# Design review of a nanobody against a Manduca sexta lipocalin/fatty-acid binding domain protein

The starting design is a 122-residue nanobody (VHH) that lays CDR3 along a strand of its target and rests CDR2 against the adjoining loop. The target is a lipocalin/cytosolic fatty-acid binding domain-containing protein from Manduca sexta. All structures, and all verdicts on whether an edit helps, harms or leaves binding alone, are computed rather than measured.

Target sequence: MAFLGKEYKLVKHENYDEFLKSLGLPNERVQEMLKNDETEKLVKNGDTYTFYYNSPSDKREVTFTPGLEFVEFVEEGEPIKSTYTIDGNTVHQVSSGSDRVANFTREYDGDNLVVTMTCDKWDGVARAYYKA

Starting design: QVQLQESGGGLVQAGGSLRLSCAASGNVSSIKVTGWYRQAPGKERELVAGISSSGITYYADSVKGRFTISRDNAKNTVYLQMNSLKPEDTAVYYCAVDVKRKTLDLLAIDYWGQGTQVTVSS

Predicted starting complex, target first:
């Protein structure tokens, strides 16, 4: 998988503010997350994978085994359950809280990454565009 | 480095209560999340409850309303109060901590305790 170990830097996003609001996030948190200065990298370690996220406001790691649900403790709000799957050059993520489900589809194509984001409490679609 | 010591397991009749303790030592300031897992004979280890360093809690559906996780920061100890115990709660209970992430993922836990047996008789 050629995308493993590559660092992708956010270039732009579409409707991301609406998506974040659909997750129930406070306006201050939404404005903080809208700042365009974020990178992500996916690394394989045996049977597990780790996403490394870096921005001025947030530095975190998320480790997963494809297909296995786990619990994430977010900064504010109830814990969420997440499942990641990998299908060729596509990584799917489903994250559910008590009353809503968000979906993230990462499509890797060479030096380009497009993340499509939806939430069951919102009729729109958000996208984030990254370049390695 | 973090060391974990569980205590409080034992034999109890159905409907009874037990309180498990997980005392942490070493670099306890690094702990981001503490969880209780259990493993019954012939079954996979499963997450029962968790608590973050900020006090946010998680419970598996099978134990909601019966189990309560809490933390005493002065003692560096996390508790699992288990009420209304059922025979299906019989298992070895393991304390687990993650110091790198705010997640509870069986395959990514940084430190485990040795386990304490809970047996619920009918």
């Amino acid at each position: 998988m050629a995308f493993l170990g590559k660092e992708y830097k956010l270039v732009k996003h579409e409707n991301y503010d609406e998506f974040l609001k659909s997750l129930g996030l406070p306006n201050e948190r939404v404005q903080e997350m809208l700042k365009n200065d974020e990178t992500e990298k996916l690394v394989k370690n045996g049977d597990t994978y780790t996403f490394y996220y870096n921005s001025p406001s947030d530095k975190r790691e998320v480790t997963f085994t494809p297909g296995l649900e786990f619990v994430e403790f977010v900064e504010e709000g109830e814990p969420i359950k997440s499942t990641y799957t990998i299908d060729g050059n596509t990584v799917h993520q489903v994250s559910s809280g008590s009353d809503r489900v968000a979906n993230f589809t990462r499509e890797y194509d060479g030096d380009n990454l497009v993340v499509t984001m939806t939430c069951d409490k919102w009729d729109g679609v958000a996208r984030a565009y990254y370049k390695a | 480095q973090v060391q974990l010591q569980e205590s409080g397991g034992g034999l109890v009749q159905a409907g009874g209560s037990l309180r498990l303790s997980c005392a942490a030592s070493g670099n306890v300031s690094s702990i981001k999340v503490t969880g209780w897992y259990r493993q019954a004979p012939g079954k996979e280890r499963e997450l029962v409850a968790g608590i973050s360093s900020s006090g946010i809690t998680y419970y598996a559906d099978s134990v909601k309303g019966r189990f309560t996780i809490s933390r005493d920061n002065a003692k560096n100890t996390v508790y699992l109060q288990m009420n209304s115990l059922k025979p299906e709660d019989t298992a070895v209970y393991y304390c687990a901590v993650d110091v790198k992430r705010k997640t509870l993922d069986l395959l990514a836990i940084d430190y485990w305790g040795q386990g304490t047996q809970v047996t619920v008789s009918s």

Numbering is sequential along each chain and follows no antibody scheme. In CDR3, binder Lys102 and Leu104 form backbone-to-backbone hydrogen bonds with target Phe73 and Val71, respectively. Binder Val33, Ser52, Ile56 and Tyr58 also gather around target Phe73, while framework Leu47 meets target Val71. Other CDR3 residues lie against target Glu61, Thr63, Thr65, Phe70 and Glu72. Each step edits the best design so far, called the reference, and is compared with it.

1. G50W, S52N and L104M together give a far poorer predicted binder. In the reference, binder Ser52 and Leu104 rest against target Phe73, and Gly50 just grazes it. The variant cannot be placed reliably, so its contacts are unknown. Tryptophan in place of glycine may crowd the target ring, but no edit is isolated. The starting design remains the reference.

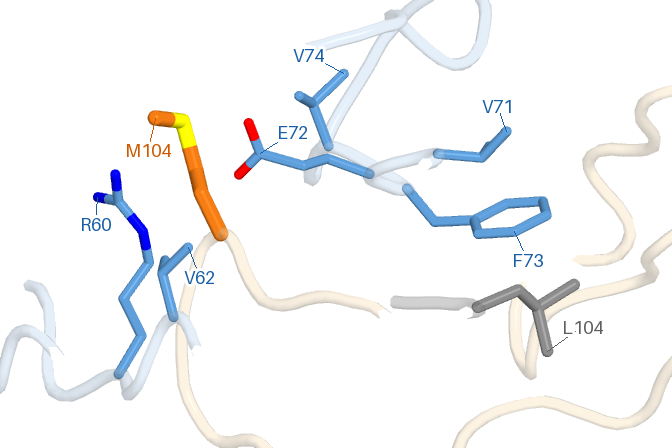
L104M is shown with the variant laid onto the reference pose near target Val71 and Phe73, with the old side chain gray, the new one orange and target residues blue. In every panel, a dashed line is a polar contact in that particular model; the text goes by what most predictions agree on, which may be fewer bonds.

2. With S52L, K102W and A108H, the nanobody is predicted to bind much more weakly. Binder Ser52 and Lys102 originally contact target Phe73, and Ala108 sits against target Thr63. Each replacement is bulkier, which suggests a poor fit, though there is no trustworthy model of the complex to confirm it. The edits are dropped.

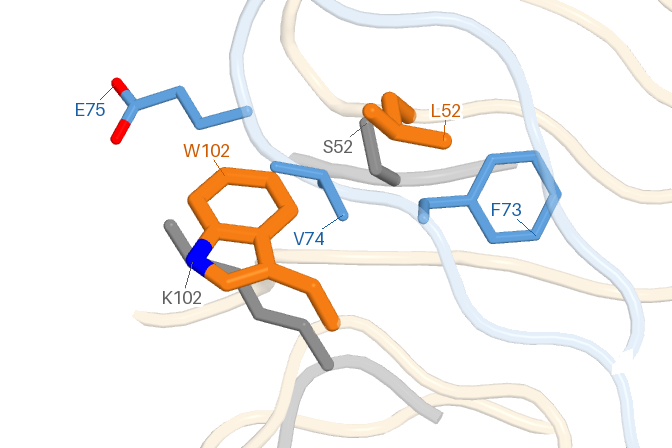
K102W and S52L are shown with target Phe73, Val74 and Glu75.

3. D105N and L107P, both in CDR3, are predicted to stabilize the complex greatly. Binder Asn105 keeps the aspartate's contact with target Phe70 and adds a hydrogen bond to the backbone of target Thr63. Where binder Leu107 lay against target Thr65, proline only brushes that residue and Thr48. An amide can donate a hydrogen bond where a carboxylate cannot, and it removes a negative charge facing a glutamate-rich surface. That is a plausible source of the gain, although the proline may contribute too. Both edits enter the reference.

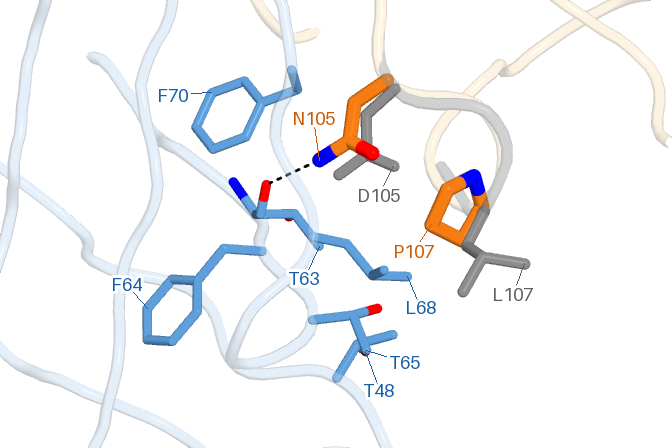
D105N and L107P are shown with target Thr48, Thr63, Thr65 and Phe70.

4. P107N makes a better predicted binder. The proline's glancing contacts give way to a hydrogen bond from binder Asn107 to target Thr65, a loop residue whose hydroxyl suits a polar neighbor. Elsewhere, binder Arg101 gains contact with target Val62, and binder Lys102 forms a salt bridge with target Glu75. The benefit may come from the new bond, from CDR3 settling once the proline's constraint is lifted, or from both. Asn107 is carried forward.

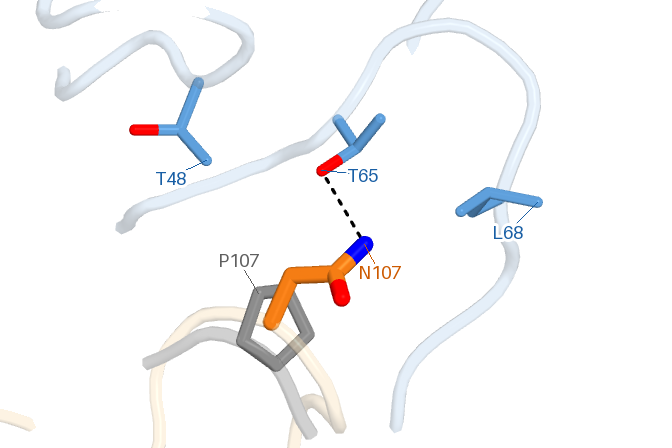
P107N is shown with target Thr48, Thr65 and Leu68.

5. The design carrying V28T, K100R and T103S is predicted to bind more tightly. Binder position 28, in CDR1, makes no lasting target contact before or after. Binder Arg100 touches target Glu61 more lightly than the lysine did, and Ser103 keeps the threonine's contacts with target Phe70 and Glu72. Meanwhile binder Arg101 leaves target Val62 and gains a hydrogen bond to Thr63. The improvement may therefore be indirect, and no single edit can be credited. All three join the reference.

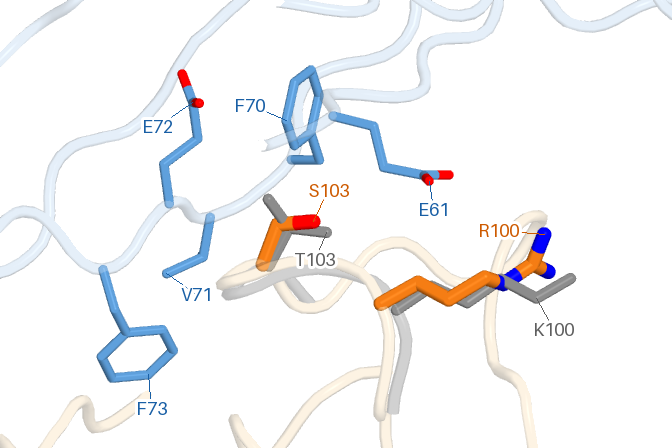
T103S and K100R are shown with target Glu61, Phe70 and Glu72.

6. R100H leaves predicted binding about the same. Binder His100 sits more fully against target Glu61 than the arginine does, with no evident benefit. Since histidine is usually neutral, a positive charge seems dispensable at this position. The reference keeps Arg100.

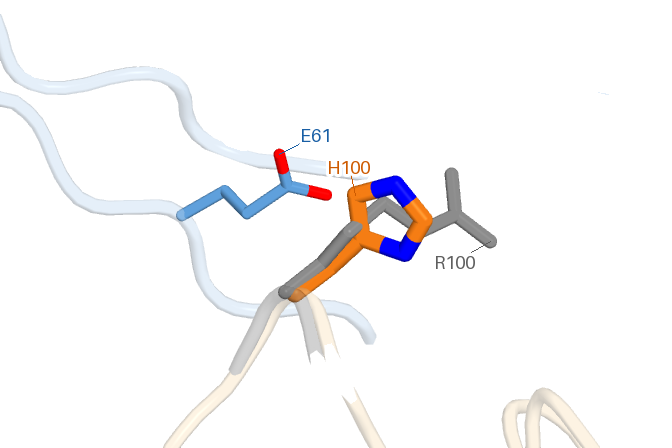
R100H is shown with target Glu61.

7. R101T is predicted to destabilize the complex. Binder Arg101 lies along a target strand, forming a salt bridge with Glu61 and a hydrogen bond to Thr63. Threonine still touches Glu61 but makes neither bond, and binder Ser103 loses contact with target Glu72. Binder Arg100 picks up a salt bridge to Glu61 without making good the loss, which suggests that arginine's reach from position 101 matters as well as its charge. Arg101 stays.

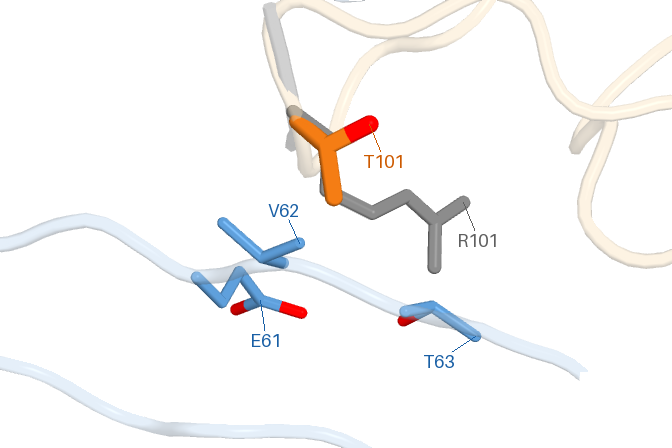
R101T is shown with target Glu61, Val62 and Thr63.

8. Combining R100M, S103V and L104V yields a much poorer predicted binder. Binder Met100 skims target Glu61 as the arginine did, and Val104 retains the backbone bond to target Val71 and the contact with Phe73. However, binder Val103 holds target Phe70 while losing Glu72, the nanobody shifts on the target, and binder Arg101 loses its hydrogen bond to target Thr63. Adjacent beta-branched valines may change how CDR3 lies along the strand, though the edits cannot be separated. None is kept.

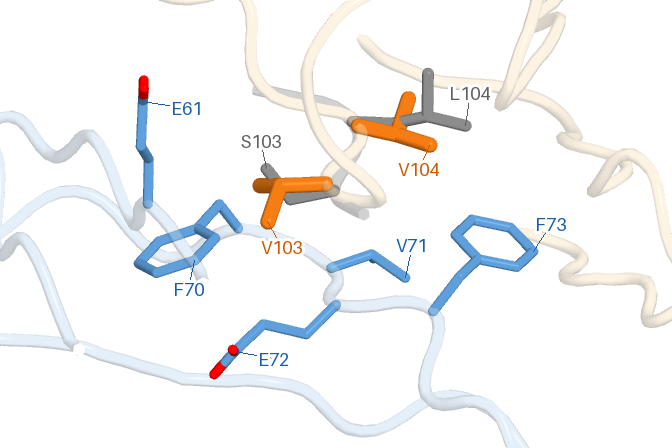
S103V and L104V are shown with target Phe70, Val71, Glu72 and Phe73.

9. G50I and I51V, in CDR2, are predicted to destabilize the complex severely. Binder Ile50 presses against target Val71 and Phe73, where glycine hardly reached the ring, and position 51 loses its faint contact with Phe73. Binder Lys102 gains contact with that ring, but Tyr58 and Leu104 lose it, and binder Leu47 parts from target Val71. The new side chain at position 50 appears to displace neighbors that already covered this hydrophobic patch well. The reference is unchanged.

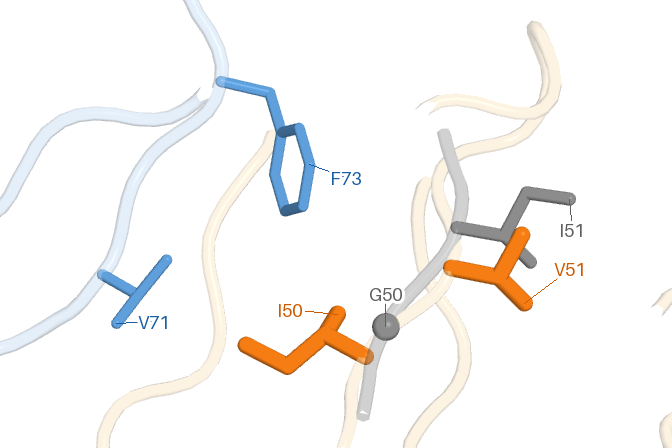
G50I and I51V are shown with target Val71 and Phe73.

10. After R101V and K102G, the design is predicted to bind far more weakly. Binder Val101 touches target Glu61 but lacks the arginine's salt bridge and its hydrogen bond to target Thr63. Binder Gly102 preserves the backbone bond to target Phe73 while giving up the salt bridge with Glu75, and binder Ser103 comes off target Phe70. Losing Arg101 probably accounts for part of the drop, as in step 7, and glycine may also loosen the loop. Both edits are discarded.

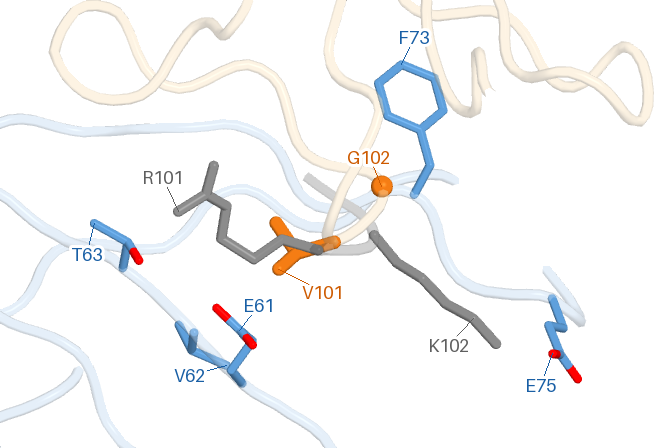
K102G and R101V are shown with target Glu61, Thr63, Phe73 and Glu75.

11. Y58F has no appreciable effect on predicted binding. In CDR2, binder Phe58 meets target Val71, Phe73, Pro79 and Lys81 just as the tyrosine does. The aromatic ring thus seems to do the work, with little help from the hydroxyl. The reference retains Tyr58.

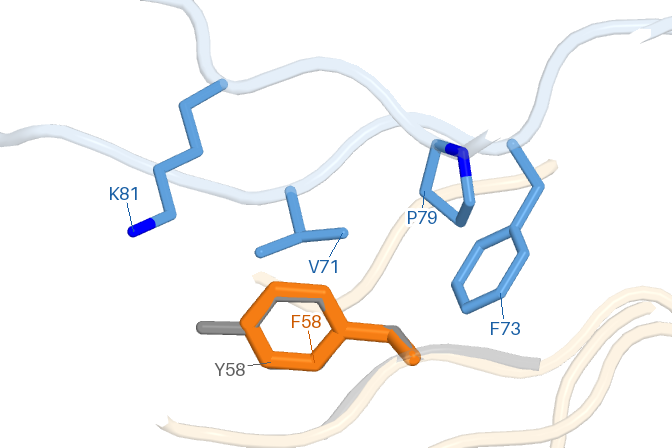
Y58F is shown with target Val71, Phe73, Pro79 and Lys81.

12. V33W, R101N and L104V produce a far poorer predicted binder. In the reference, binder Val33 of CDR1 and Leu104 both contact target Phe73, while Arg101 bonds to target Glu61 and Thr63. No dependable arrangement emerges for the variant. Crowding by tryptophan and loss of the arginine's bonds are reasonable suspects, but the cause is unresolved. The edits are set aside.

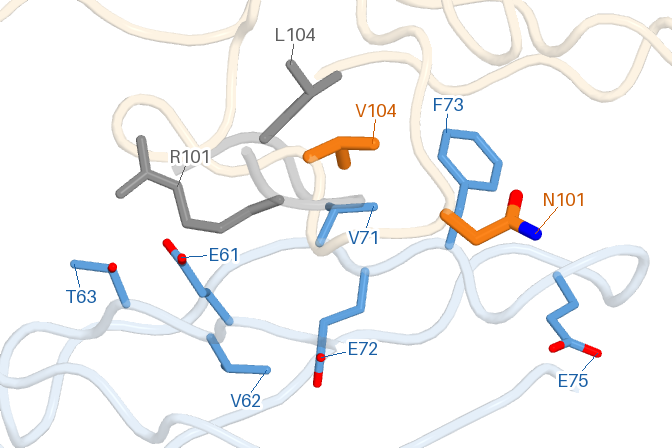
L104V and R101N are shown with target Glu61, Thr63, Val71 and Phe73.

13. With T57K, the complex is predicted to be about as stable as before. Threonine and lysine at this CDR2 position both make only marginal contact with target Phe73 and Pro79. The side chain probably points away from the patch that binder Ile56 and Tyr58 cover. Thr57 remains.

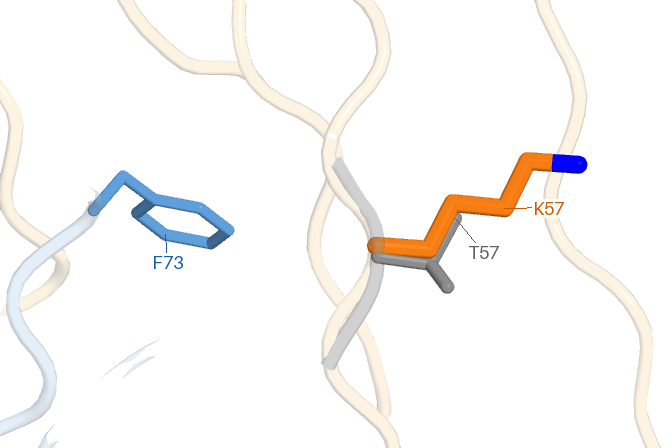
T57K is shown with target Phe73.

14. T57I with K102R is predicted to bind about as tightly as the reference. Binder Ile57 stays at the fringe of target Phe73 and Pro79. Binder Arg102 keeps the backbone bond to Phe73 but lacks the salt bridge with target Glu75. That bridge therefore looks nonessential, at least while position 102 remains long and positively charged. Neither edit is adopted.

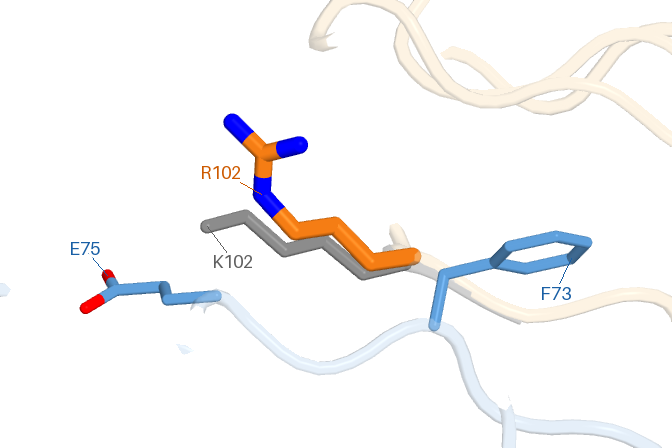
K102R is shown with target Phe73 and Glu75.

15. G50L and L104F are predicted to destabilize the complex sharply. Unlike glycine, binder Leu50 lies firmly against target Val71 and Phe73. Binder Phe104 keeps the backbone bond to Val71 but loses the leucine's contact with Phe73. Binder Tyr58 also leaves Phe73, and Ile56 leaves target Pro79, while a new hydrogen bond between binder Ser54 and target Glu76 fails to compensate. The resemblance to step 9 suggests crowding at position 50, although the larger residue at 104 could share the blame. The reference stands.

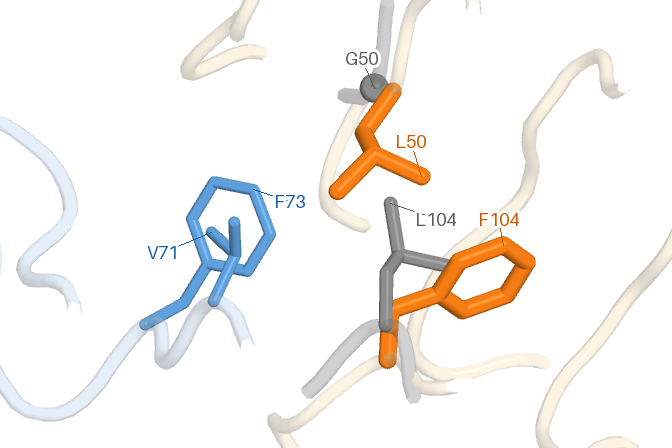
L104F and G50L are shown with target Val71 and Phe73.

16. The G50D and K102L variant is predicted to bind much more weakly. In the reference, binder Gly50 lies at the edge of target Phe73, and Lys102 bonds to that residue's backbone and pairs with target Glu75. The variant's placement is too uncertain to reveal new contacts. A carboxylate beside a hydrophobic patch could be costly, as could losing a positive charge near an acidic loop. Neither edit is kept.

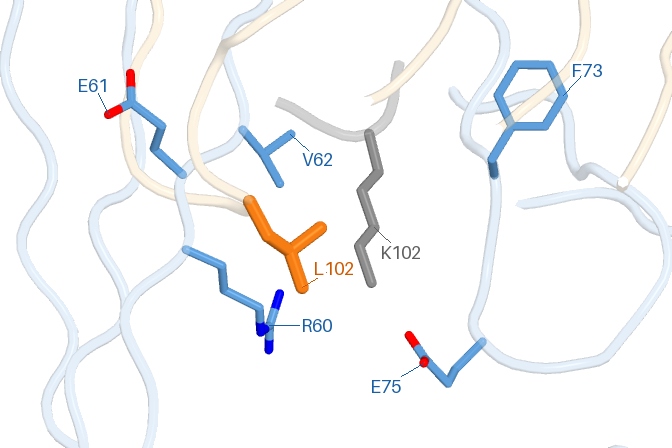
K102L is shown with the variant laid onto the reference pose near target Glu61, Phe73 and Glu75.

The best design overall is the reference reached in step 5, which differs from the start by V28T, K100R, T103S, D105N and L107N. It is a far better predicted binder than the starting design, and its interface is modelled with confidence.

Final design: QVQLQESGGGLVQAGGSLRLSCAASGNTSSIKVTGWYRQAPGKERELVAGISSSGITYYADSVKGRFTISRDNAKNTVYLQMNSLKPEDTAVYYCAVDVRRKSLNLNAIDYWGQGTQVTVSS

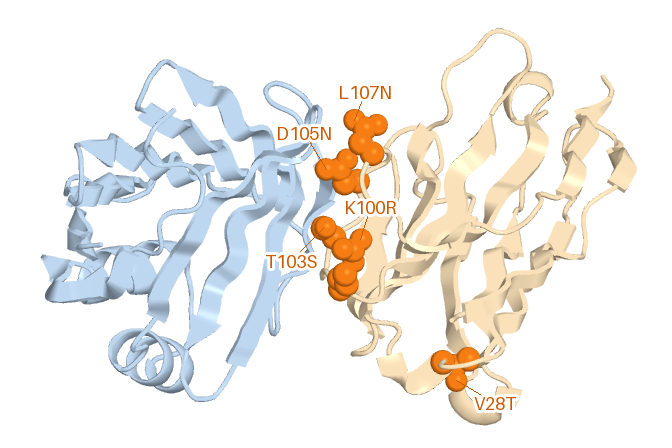
The whole final complex is shown with the target pale blue, the binder pale orange and the side chains that differ from the start as orange spheres.

Against this target, the predictions favor a binder that pairs its backbone at positions 102 and 104 with target Phe73 and Val71 and encloses those hydrophobic side chains snugly. Binder Val33, Leu47, Ser52, Ile56 and Leu104 supply that cover, along with an aromatic ring at 58, either tyrosine or phenylalanine. Gly50 and Leu104 are best left alone: every variant that replaces either fares far worse, though always alongside other edits.

Beside this patch, the predictions favor polar CDR3 side chains that reach specific partners: Arg101 for target Glu61 and Thr63, Asn105 for the backbone of target Thr63, and Asn107 for target Thr65. A small serine at binder position 103 fits against target Phe70 and Glu72, and either lysine or arginine serves at 102. Binder positions 57 and 100 tolerate some variation. The changes to avoid are shortening Arg101 and, on the evidence of combined edits, adding bulk or negative charge around target Phe73.